Interface edits in a minibinder against a YokE-like PH domain-containing protein

The target was a YokE-like PH domain-containing protein from Micrococcales, possibly a single domain of it. Its binding site was an arginine-rich surface made mostly of strands and loops.

Target sequence: MAAAASRTRSTAEYDAFGPWVDPVRSPEDVPRLYQDYPLDLAGSRLVLKVPRDIARRDATPDMDLYDHLLVLGTDRFVALSRREGARYDVRDVPYDRVAAVRTSVDLLDGRLAVHALAGAPVRVRYSGSSADVIEELVDLLRLLAWPVGASGATGAPGASGGVDPGPGLGKLSRRALGDREIGLLAAYREVADREPGLRTLAAHPRRTVPPARCALRRVAHVLRPMTVQGAVVCSDGRELQVFGRASWLVRGRTPVHSDSRLVLPLDRLTAVTTRRHPRYPGVAVVTLRAGDTALDLPVPAGSDAERVLTGLTGARLDA

Starting binder sequence: MKEYTLEEIKRELEKMGISPEYIEIVLKRARESEYYYDLTNELIWDYKRDGKIDYKLLDYIVNN

Predicted complex (target, then binder):
């Protein structure tokens, strides 16, 4: 009786519902769906609730309105994800098993991927208007997952032997990226200004690439060229960061306005390999491997990006 | 160009007559990698336009 009456009346969850990712700071902020999860809110570094992608006018008080609960706990990242039937899945990744984090924003289409050393990544969609809150989560996750001094202070062989970023290029100039990559340059500079140890190792502007001859059977596709998007490859000697667009390859010549950022710890990187794209010989696909996880990064073939990335673990690669 | 959900990819590959074993591998790789997801969409787009399966691309997706 009381539970049924509660569902037919306005609720705090419904009243607060909007398109933004919001912090959970007290037990009453926890979405109804997730309240039976044993959340240690006081012990957590950050807890965020990610709203369902529906318009406010389509929401009702008896709906479960939150697609995710994201938790930076004491020793792990936890993601709860809404399922049908008032159920949810739990994914957790201990901090020492986080392989990489990627974010991207294309207007209002925000995407977060947390890659573990094994298994599928944790993927979260959010409104791009909440990009600042998600970047806060990413920055905290980086600090918790590969903290300064925990392994590097001990002189771990992989940490010192596998990384020599050199002096870098300093701050990236507009000349290196061209006019069509102003957004990419701006995204890079925002991070570089607050992370002064970050050095640019390679950069390339977008470029179109012709297909191999066997791809010519696709008449309409041949008329619309493939474009490798611009990217900036950076490191501070601990992390690799790659700034790019939401997709590494986009068909057509139209400039994109999306941004993406991949961050991973160099000391968890076990192999880097490169191969030709099966349809575009001008594209090299660099695979960054951390444990059983592979991150595929298309770059221009023969580029500084290909050379620099494949050199990151060259001294450690025996296989 | 339409981007497909994983369920839609499964249905489209079944309509193309691709074996259940290959479909399972393709779906796993598309789930784990944006690169393989994009290749899988290209495979489906080509089929819907031309009526032909690019078996070289399919072999690449499954075996590399």
């Amino acid at each position: 009786m009381a539970a049924a009456a509660s569902r037919t009346r306005s609720t705090a969850e419904y009243d607060a519902f909007g398109p933004w990712v919001d912090p959970v700071r007290s037990p009453e902020d926890v979405p109804r769906l997730y309240q039976d999860y044993p959340l240690d809110l006081a012990g957590s570094r950050l807890v965020l609730k990610v709203p369902r992608d529906i318009a406010r006018r389509d929401a009702t008080p008896d709906m479960d309105l939150y697609d995710h609960l994201l938790v930076l706990g004491t020793d792990r990242f936890v993601a709860l994800s809404r399922r049908e039937g008032a159920r949810y899945d739990v994914r957790d990744v201990p901090y020492d098993r986080v392989a990489a984090v990627r974010t991207s924003v294309d207007l209002l289409d925000g995407r977060l991927a947390v890659h573990a050393l094994a298994g599928a990544p944790v993927r979260v969609r959010y409104s791009g208007s909440s990009a600042d809150v998600i970047e806060e989560l990413v920055d905290l996750l980086r600090l918790l997952a590969w903290p300064v001094g925990a392994s590097g202070a001990t002189g771990a062989p992989g940490a010192s032997g596998g990384v020599d970023p050199g002096p870098g290029l300093g701050k990236l100039s507009r000349r290196a990226l061209g006019d069509r990559e102003i957004g990419l340059l701006a995204a890079y500079r925002e991070v570089a200004d607050r992370e002064p140890g970050l050095r640019t190792l390679a950069a390339h502007p977008r470029r179109t690439v012709p297909p191999a001859r066997c791809a010519l059977r696709r008449v309409a596709h041949v008329l619309r060229p493939m474009t490798v998007q611009g990217a900036v490859v950076c490191s501070d000697g601990r992390e690799l960061q790659v700034f790019g667009r939401a997709s590494w390859l986009v068909r057509g010549r139209t400039p994109v306005h999306s941004d993406s950022r991949l961050v991973l710890p160099l000391d968890r990187l076990t192999a880097v390999t490169t191969r030709r794209h099966p349809r575009y010989p001008g594209v090299a696909v660099v695979t960054l491997r951390a444990g059983d996880t592979a991150l595929d990064l298309p770059v221009p073939a023969g580029s500084d990006a290909e050379r620099v990335l494949t050199g990151l673990t060259g001294a450690r690669l025996d296989a | 160009m339409k981007e497909y959900t994983l369920e839609e990819i499964k249905r489209e590959l079944e309509k193309m007559g691709i074996s259940p074993e290959y479909i399972e591998i393709v779906l796993k790789r598309a789930r784990e990698s944006e690169y393989y997801y994009d290749l899988t969409n290209e495979l489906i787009w080509d089929y819907k336009r031309d009526g032909k399966i690019d078996y070289k691309l399919l072999d690449y997706i499954v075996n590399n």

Nothing was assayed; all structures and effects on binding were computed predictions.

The 64-residue binder initially engaged the target mainly through helix 3, setting acidic side chains against arginines. Below, residues numbered above 100 are the target's and the rest are the binder's. Each round edited the best design so far, called the parent.

Round 1. R31M replaced a helix 2 arginine whose backbone hydrogen-bonded to target Arg123. The edit yielded a predicted binder equivalent to the parent, and was not kept. Met31 preserved the bond and lay against Ala120, consistent with a backbone contact needing no particular side chain.

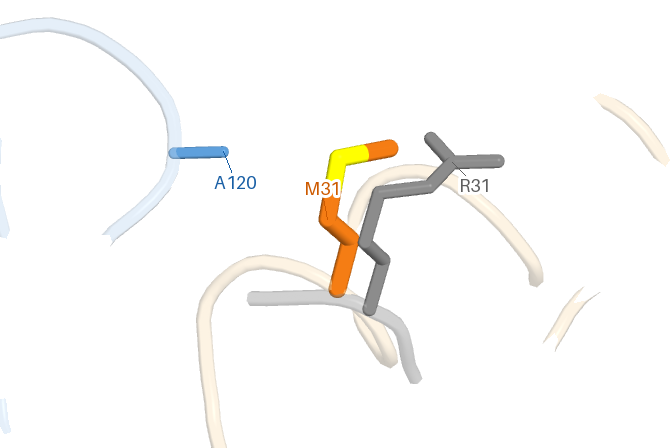
R31M beside target Ala120, with the old side chain gray, the new one orange and target residues blue. Here and below, any dashes link polar atoms that lie close in one sampled model; the description keeps to bonds found in a majority of the models.

Round 2. E34D+K56E shortened a helix 3 glutamate paired with target Arg102 and reversed the charge of a helix 4 lysine that had no lasting target contact. What the pair did was boost predicted binding, and it was carried forward. Asp34 formed salt bridges with both Arg102 and Arg123, while Glu56 found no regular partner. The added bridge or the greater negative charge may have helped, but neither edit was tested alone.

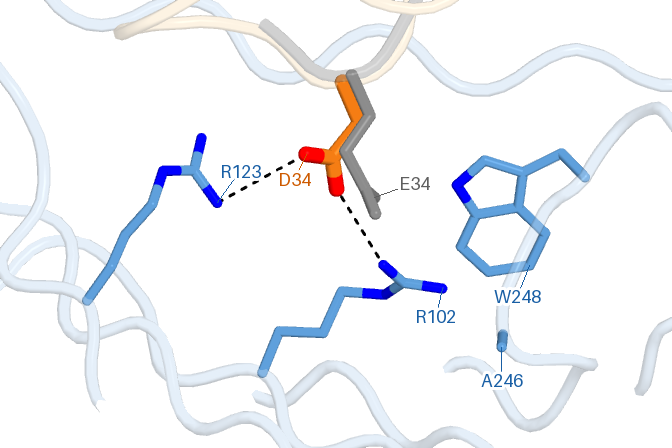
E34D with target Arg102, Arg123, Ala246 and Trp248.

Round 3. N64D made an acid of the C-terminal asparagine, which grazed target Arg275. Relative to the parent, it seemed to favor complex formation in the model, and was kept. Asp64 still only brushed Arg275, although binder Tyr60 now rested against that arginine. Longer-range attraction to the basic surface was a plausible reason.

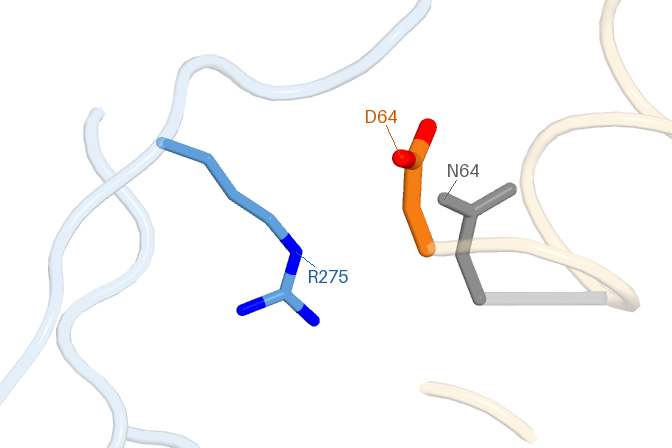
N64D beside target Arg275.

Round 4. E32M+D54Y+N63S changed Glu32 in helix 2, which lay against target Ala120, and two loop residues: Asp54, salt-bridged to Arg218 and Arg279, and Asn63, which had no regular partner. The edits yielded a predicted tighter binder, which became the parent. Met32 spread across Gly119, Ala120 and Asp292; Tyr54 covered Val219 and hydrogen-bonded to the Ala220 backbone; and Ser63 made a backbone hydrogen bond with Arg275. Elsewhere, binder Tyr60 gained a bond to the target backbone while Asp50 lost such bonds. Added nonpolar contact may have outweighed the lost salt bridges, though no single edit could be credited.

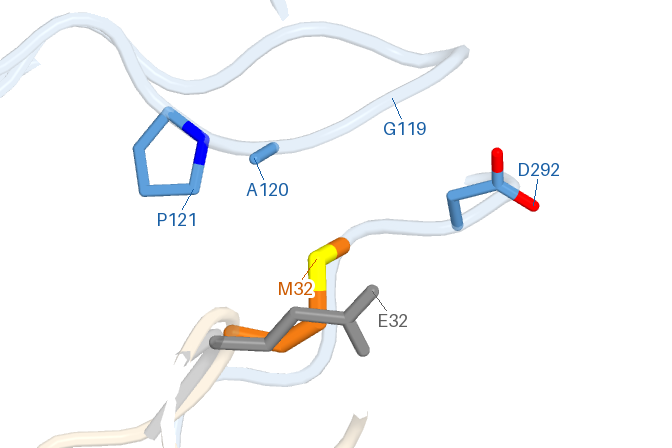
E32M with target Gly119, Ala120, Pro121 and Asp292.

Round 5. Y35R+E56D replaced the helix 3 tyrosine nestled among target Leu249, His277, Val285 and Asp296, and shortened Glu56, which by now paired with Arg218. Their effect was to reduce predicted binding sharply, and the parent stood. No reliable bound arrangement emerged. A flexible, charged arginine probably suited the partly nonpolar pocket poorly, although the shorter acid may have contributed.

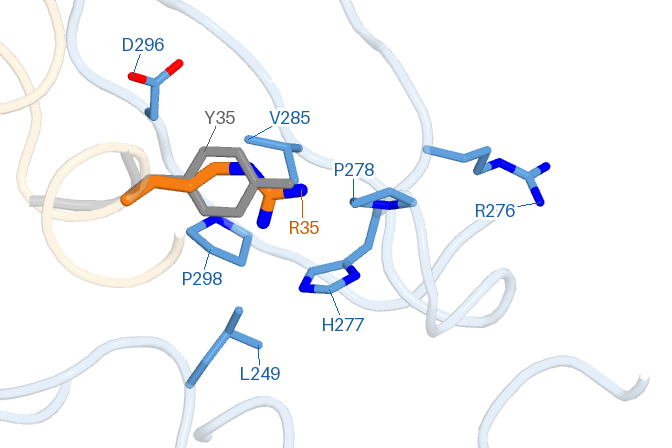
Y35R laid onto the parent's pose, with target Leu249, His277, Val285 and Asp296.

Round 6. Y35S+R49L+D50F altered the same tyrosine and two other helix 3 residues, Arg49 and Asp50, both hydrogen-bonded to target His221. Relative to the parent, the set was predicted to disfavor complex formation strongly, and was dropped. The binder could not be placed with confidence. An emptied pocket and lost hydrogen bonds were both likely costs.

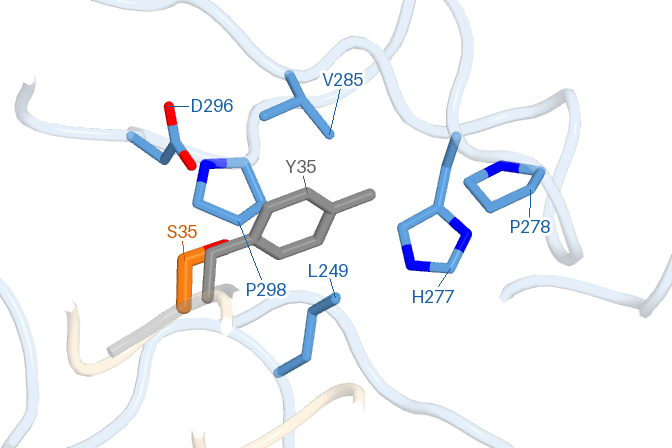
Y35S with target Leu249, His277, Val285 and Asp296.

Round 7. D50S changed only Asp50, which sat against target Ala220 and His221 and hydrogen-bonded to the latter. It yielded a far looser binder in the prediction, and was discarded. Ser50 scarcely reached Ala220 and no longer engaged His221. Serine was presumably too short, or lacked the charge, to hold this loop.

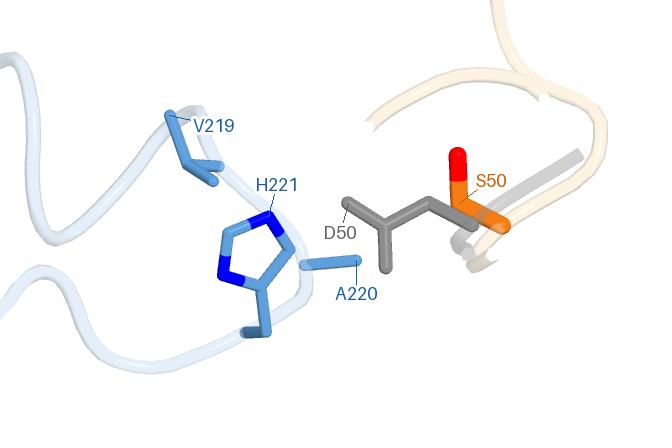
D50S with target Val219, Ala220 and His221.

Round 8. K52E+E56T+D64E edited loop residue Lys52, which skimmed target Arg218, along with Glu56 and Asp64, salt-bridged in this parent to Arg218 and Arg275 respectively. What the edits did was reduce predicted binding, so none was kept. Glu52 took over the Arg218 bridge, but Thr56 and Glu64 made no lasting contact, and binder Asp46 and Arg49 lost their hydrogen bonds to His221. The relocated bridge apparently could not offset these losses.

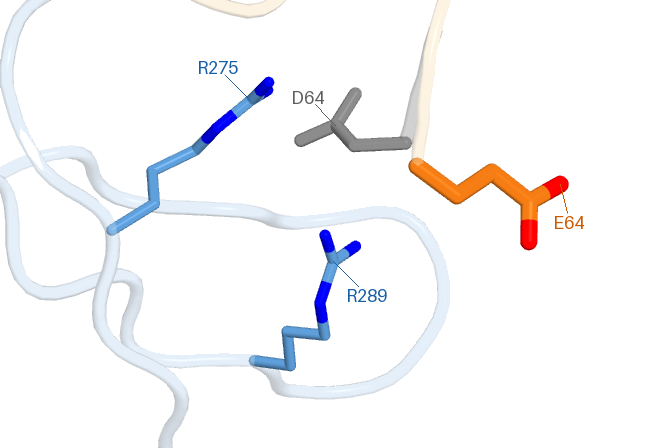
D64E with target Arg275 and Arg289.

Round 9. E42Q+D46L neutralized two helix 3 acids: Glu42 bridged target Arg251 and Arg279, while Asp46 bridged Arg279 and hydrogen-bonded to His221. The pair seemed to disfavor the modelled complex heavily, and the parent remained. No dependable structure was obtained. Removing the countercharges to these arginines was the likely cause, with each edit's share unknown.

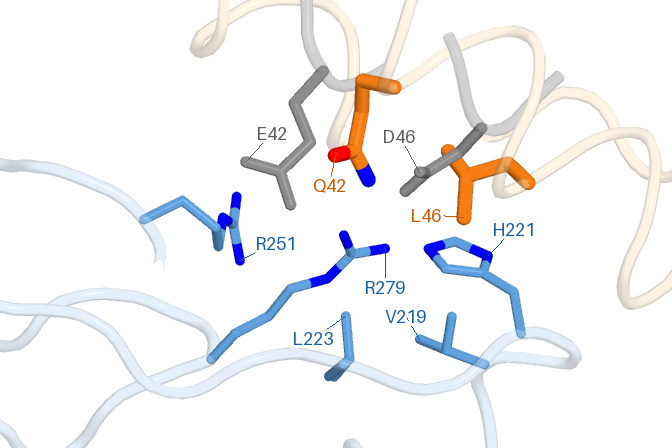
E42Q+D46L laid onto the parent's pose, with target His221, Arg251 and Arg279.

Round 10. Y60V replaced the helix 4 tyrosine that lay against target Arg275 and Pro278 and hydrogen-bonded to Arg275 and the Arg276 backbone. It yielded a much looser predicted binder and was rejected. The binding geometry became uncertain, probably because valine offered neither the ring's reach nor its hydroxyl.

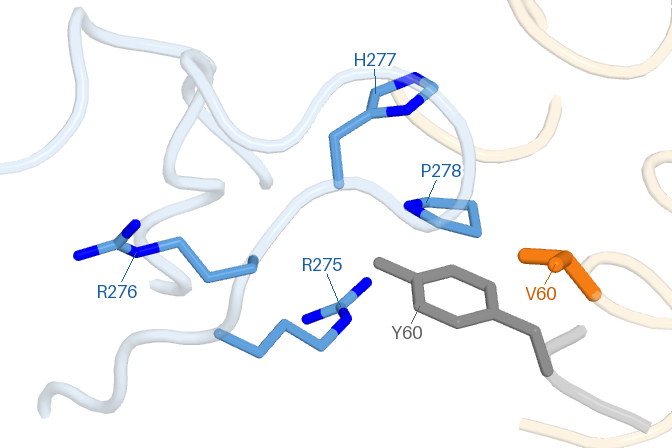
Y60V with target Arg275, Arg276, His277 and Pro278.

Round 11. M32H exchanged the methionine spanning target Gly119, Ala120 and Asp292. What it did, basically, was leave predicted binding as it was, so Met32 stayed. His32 settled against Ala120 and Pro121, suggesting that this loop could accommodate differently shaped side chains.

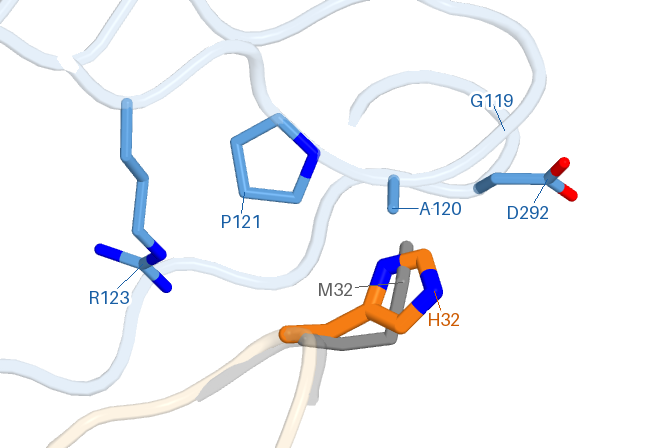
M32H with target Gly119, Ala120, Pro121 and Asp292.

Round 12. L39Q+D46E changed Leu39 in helix 3, only lightly in contact with target His277 and Pro278, and lengthened the acid serving His221 and Arg279. Relative to the parent, the edits were predicted to disfavor complex formation greatly, and were not adopted. The model gave no trustworthy placement. Either lost hydrophobicity or a displaced carboxylate could have been responsible.

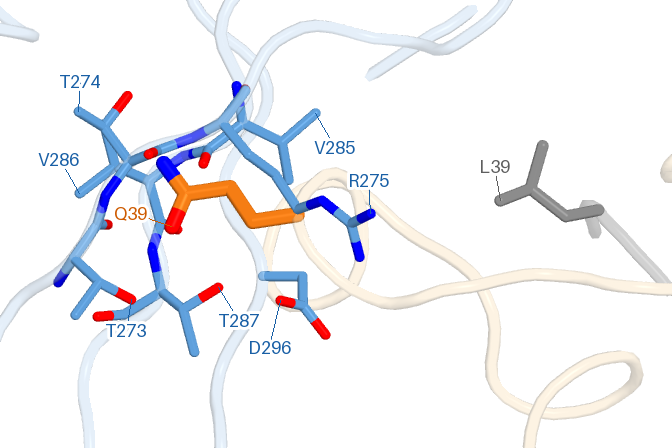
L39Q laid onto the parent's pose, with target Arg275, Val285, Thr287 and Asp296.

Round 13. R31L replaced Arg31, which leaned on target Ala120 and retained its backbone bond to Arg123. It yielded a predicted binder on a par with the parent, which was retained. Leu31 kept both contacts, again suggesting that charge mattered little here. Binder Glu56 lost its Arg218 bridge without evident cost.

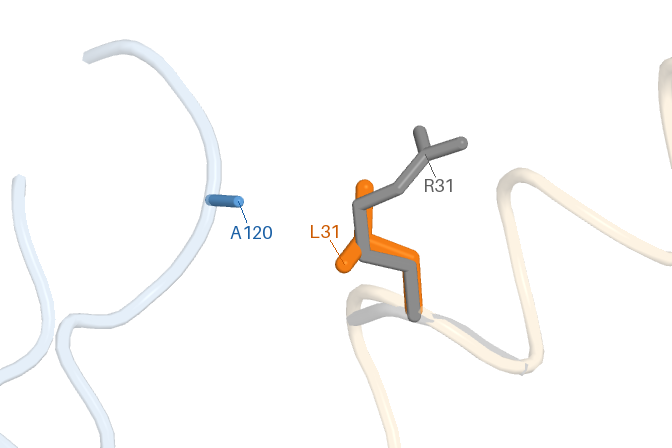
R31L beside target Ala120.

Round 14. L39N changed only the leucine at the fringe of target His277 and Pro278. What it did was reduce predicted binding severely, and it was set aside. No convincing complex was found, and the leucine's slight contacts did not explain the loss. It may have supported the binder's own packing, which polar, helix-disfavoring asparagine would do poorly.

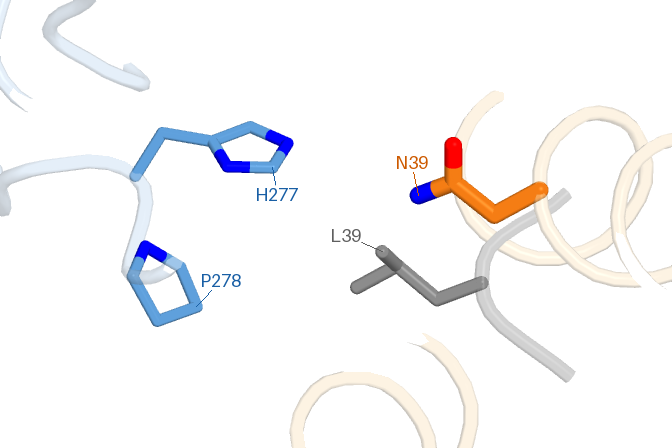
L39N with target His277 and Pro278.

Round 15. Y60W enlarged the ring that engaged target Arg275, Arg276 and Pro278. Relative to the parent, it seemed to disfavor modelled complex formation strongly, and was not kept. The binder's position was again unresolved. Together with the valine result, this suggested a need for tyrosine's particular shape and hydroxyl.

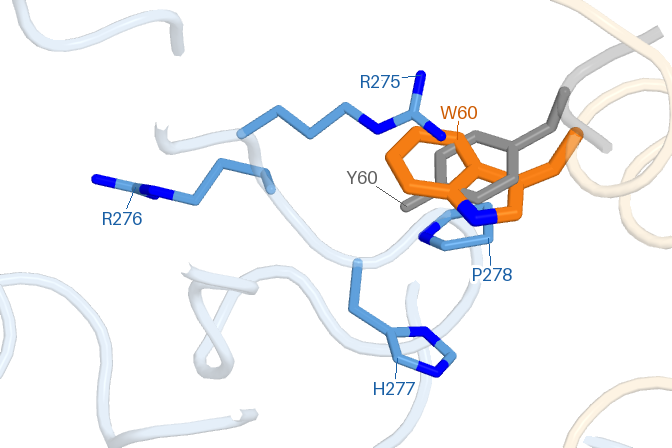
Y60W with target Arg275, Arg276, His277 and Pro278.

The best design came from round 4. It carried E32M+E34D+D54Y+K56E+N63S+N64D, had a confidently modelled interface and was predicted to bind far better than the starting design.

Final binder sequence: MKEYTLEEIKRELEKMGISPEYIEIVLKRARMSDYYYDLTNELIWDYKRDGKIYYELLDYIVSD

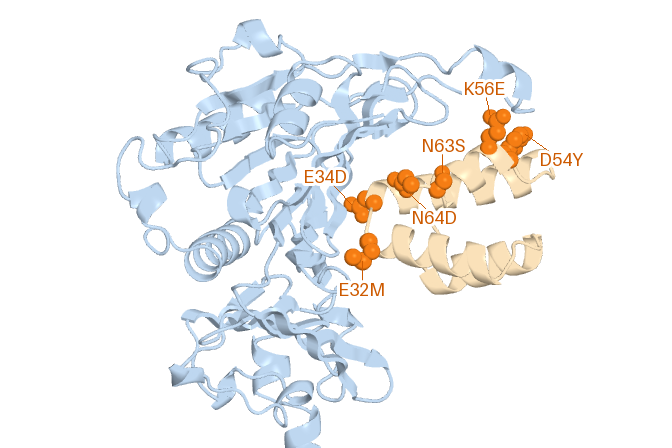
The final complex, with the target pale blue, the binder pale orange and side chains differing from the start as orange spheres.

Overall, the predictions favored a binder that met the target's arginines with acids: Asp34 at Arg102 and Arg123, Glu42 at Arg251 and Arg279, Asp46 at Arg279, and Asp64 at Arg275. They also favored Tyr35 in the pocket by Leu249 and Val285, and Tyr54 against Val219, although most of these positions were edited only in combination. Single edits gave the clearest support to Asp50 against target His221, Tyr60 against target Arg275 and Pro278, and nonpolar Leu39. Binder position 31 tolerated methionine or leucine, and position 32 histidine. The predictions argued against removing the helix 3 acids, putting a polar amide at position 39, or exchanging Tyr60 for either a small branched side chain or a larger ring.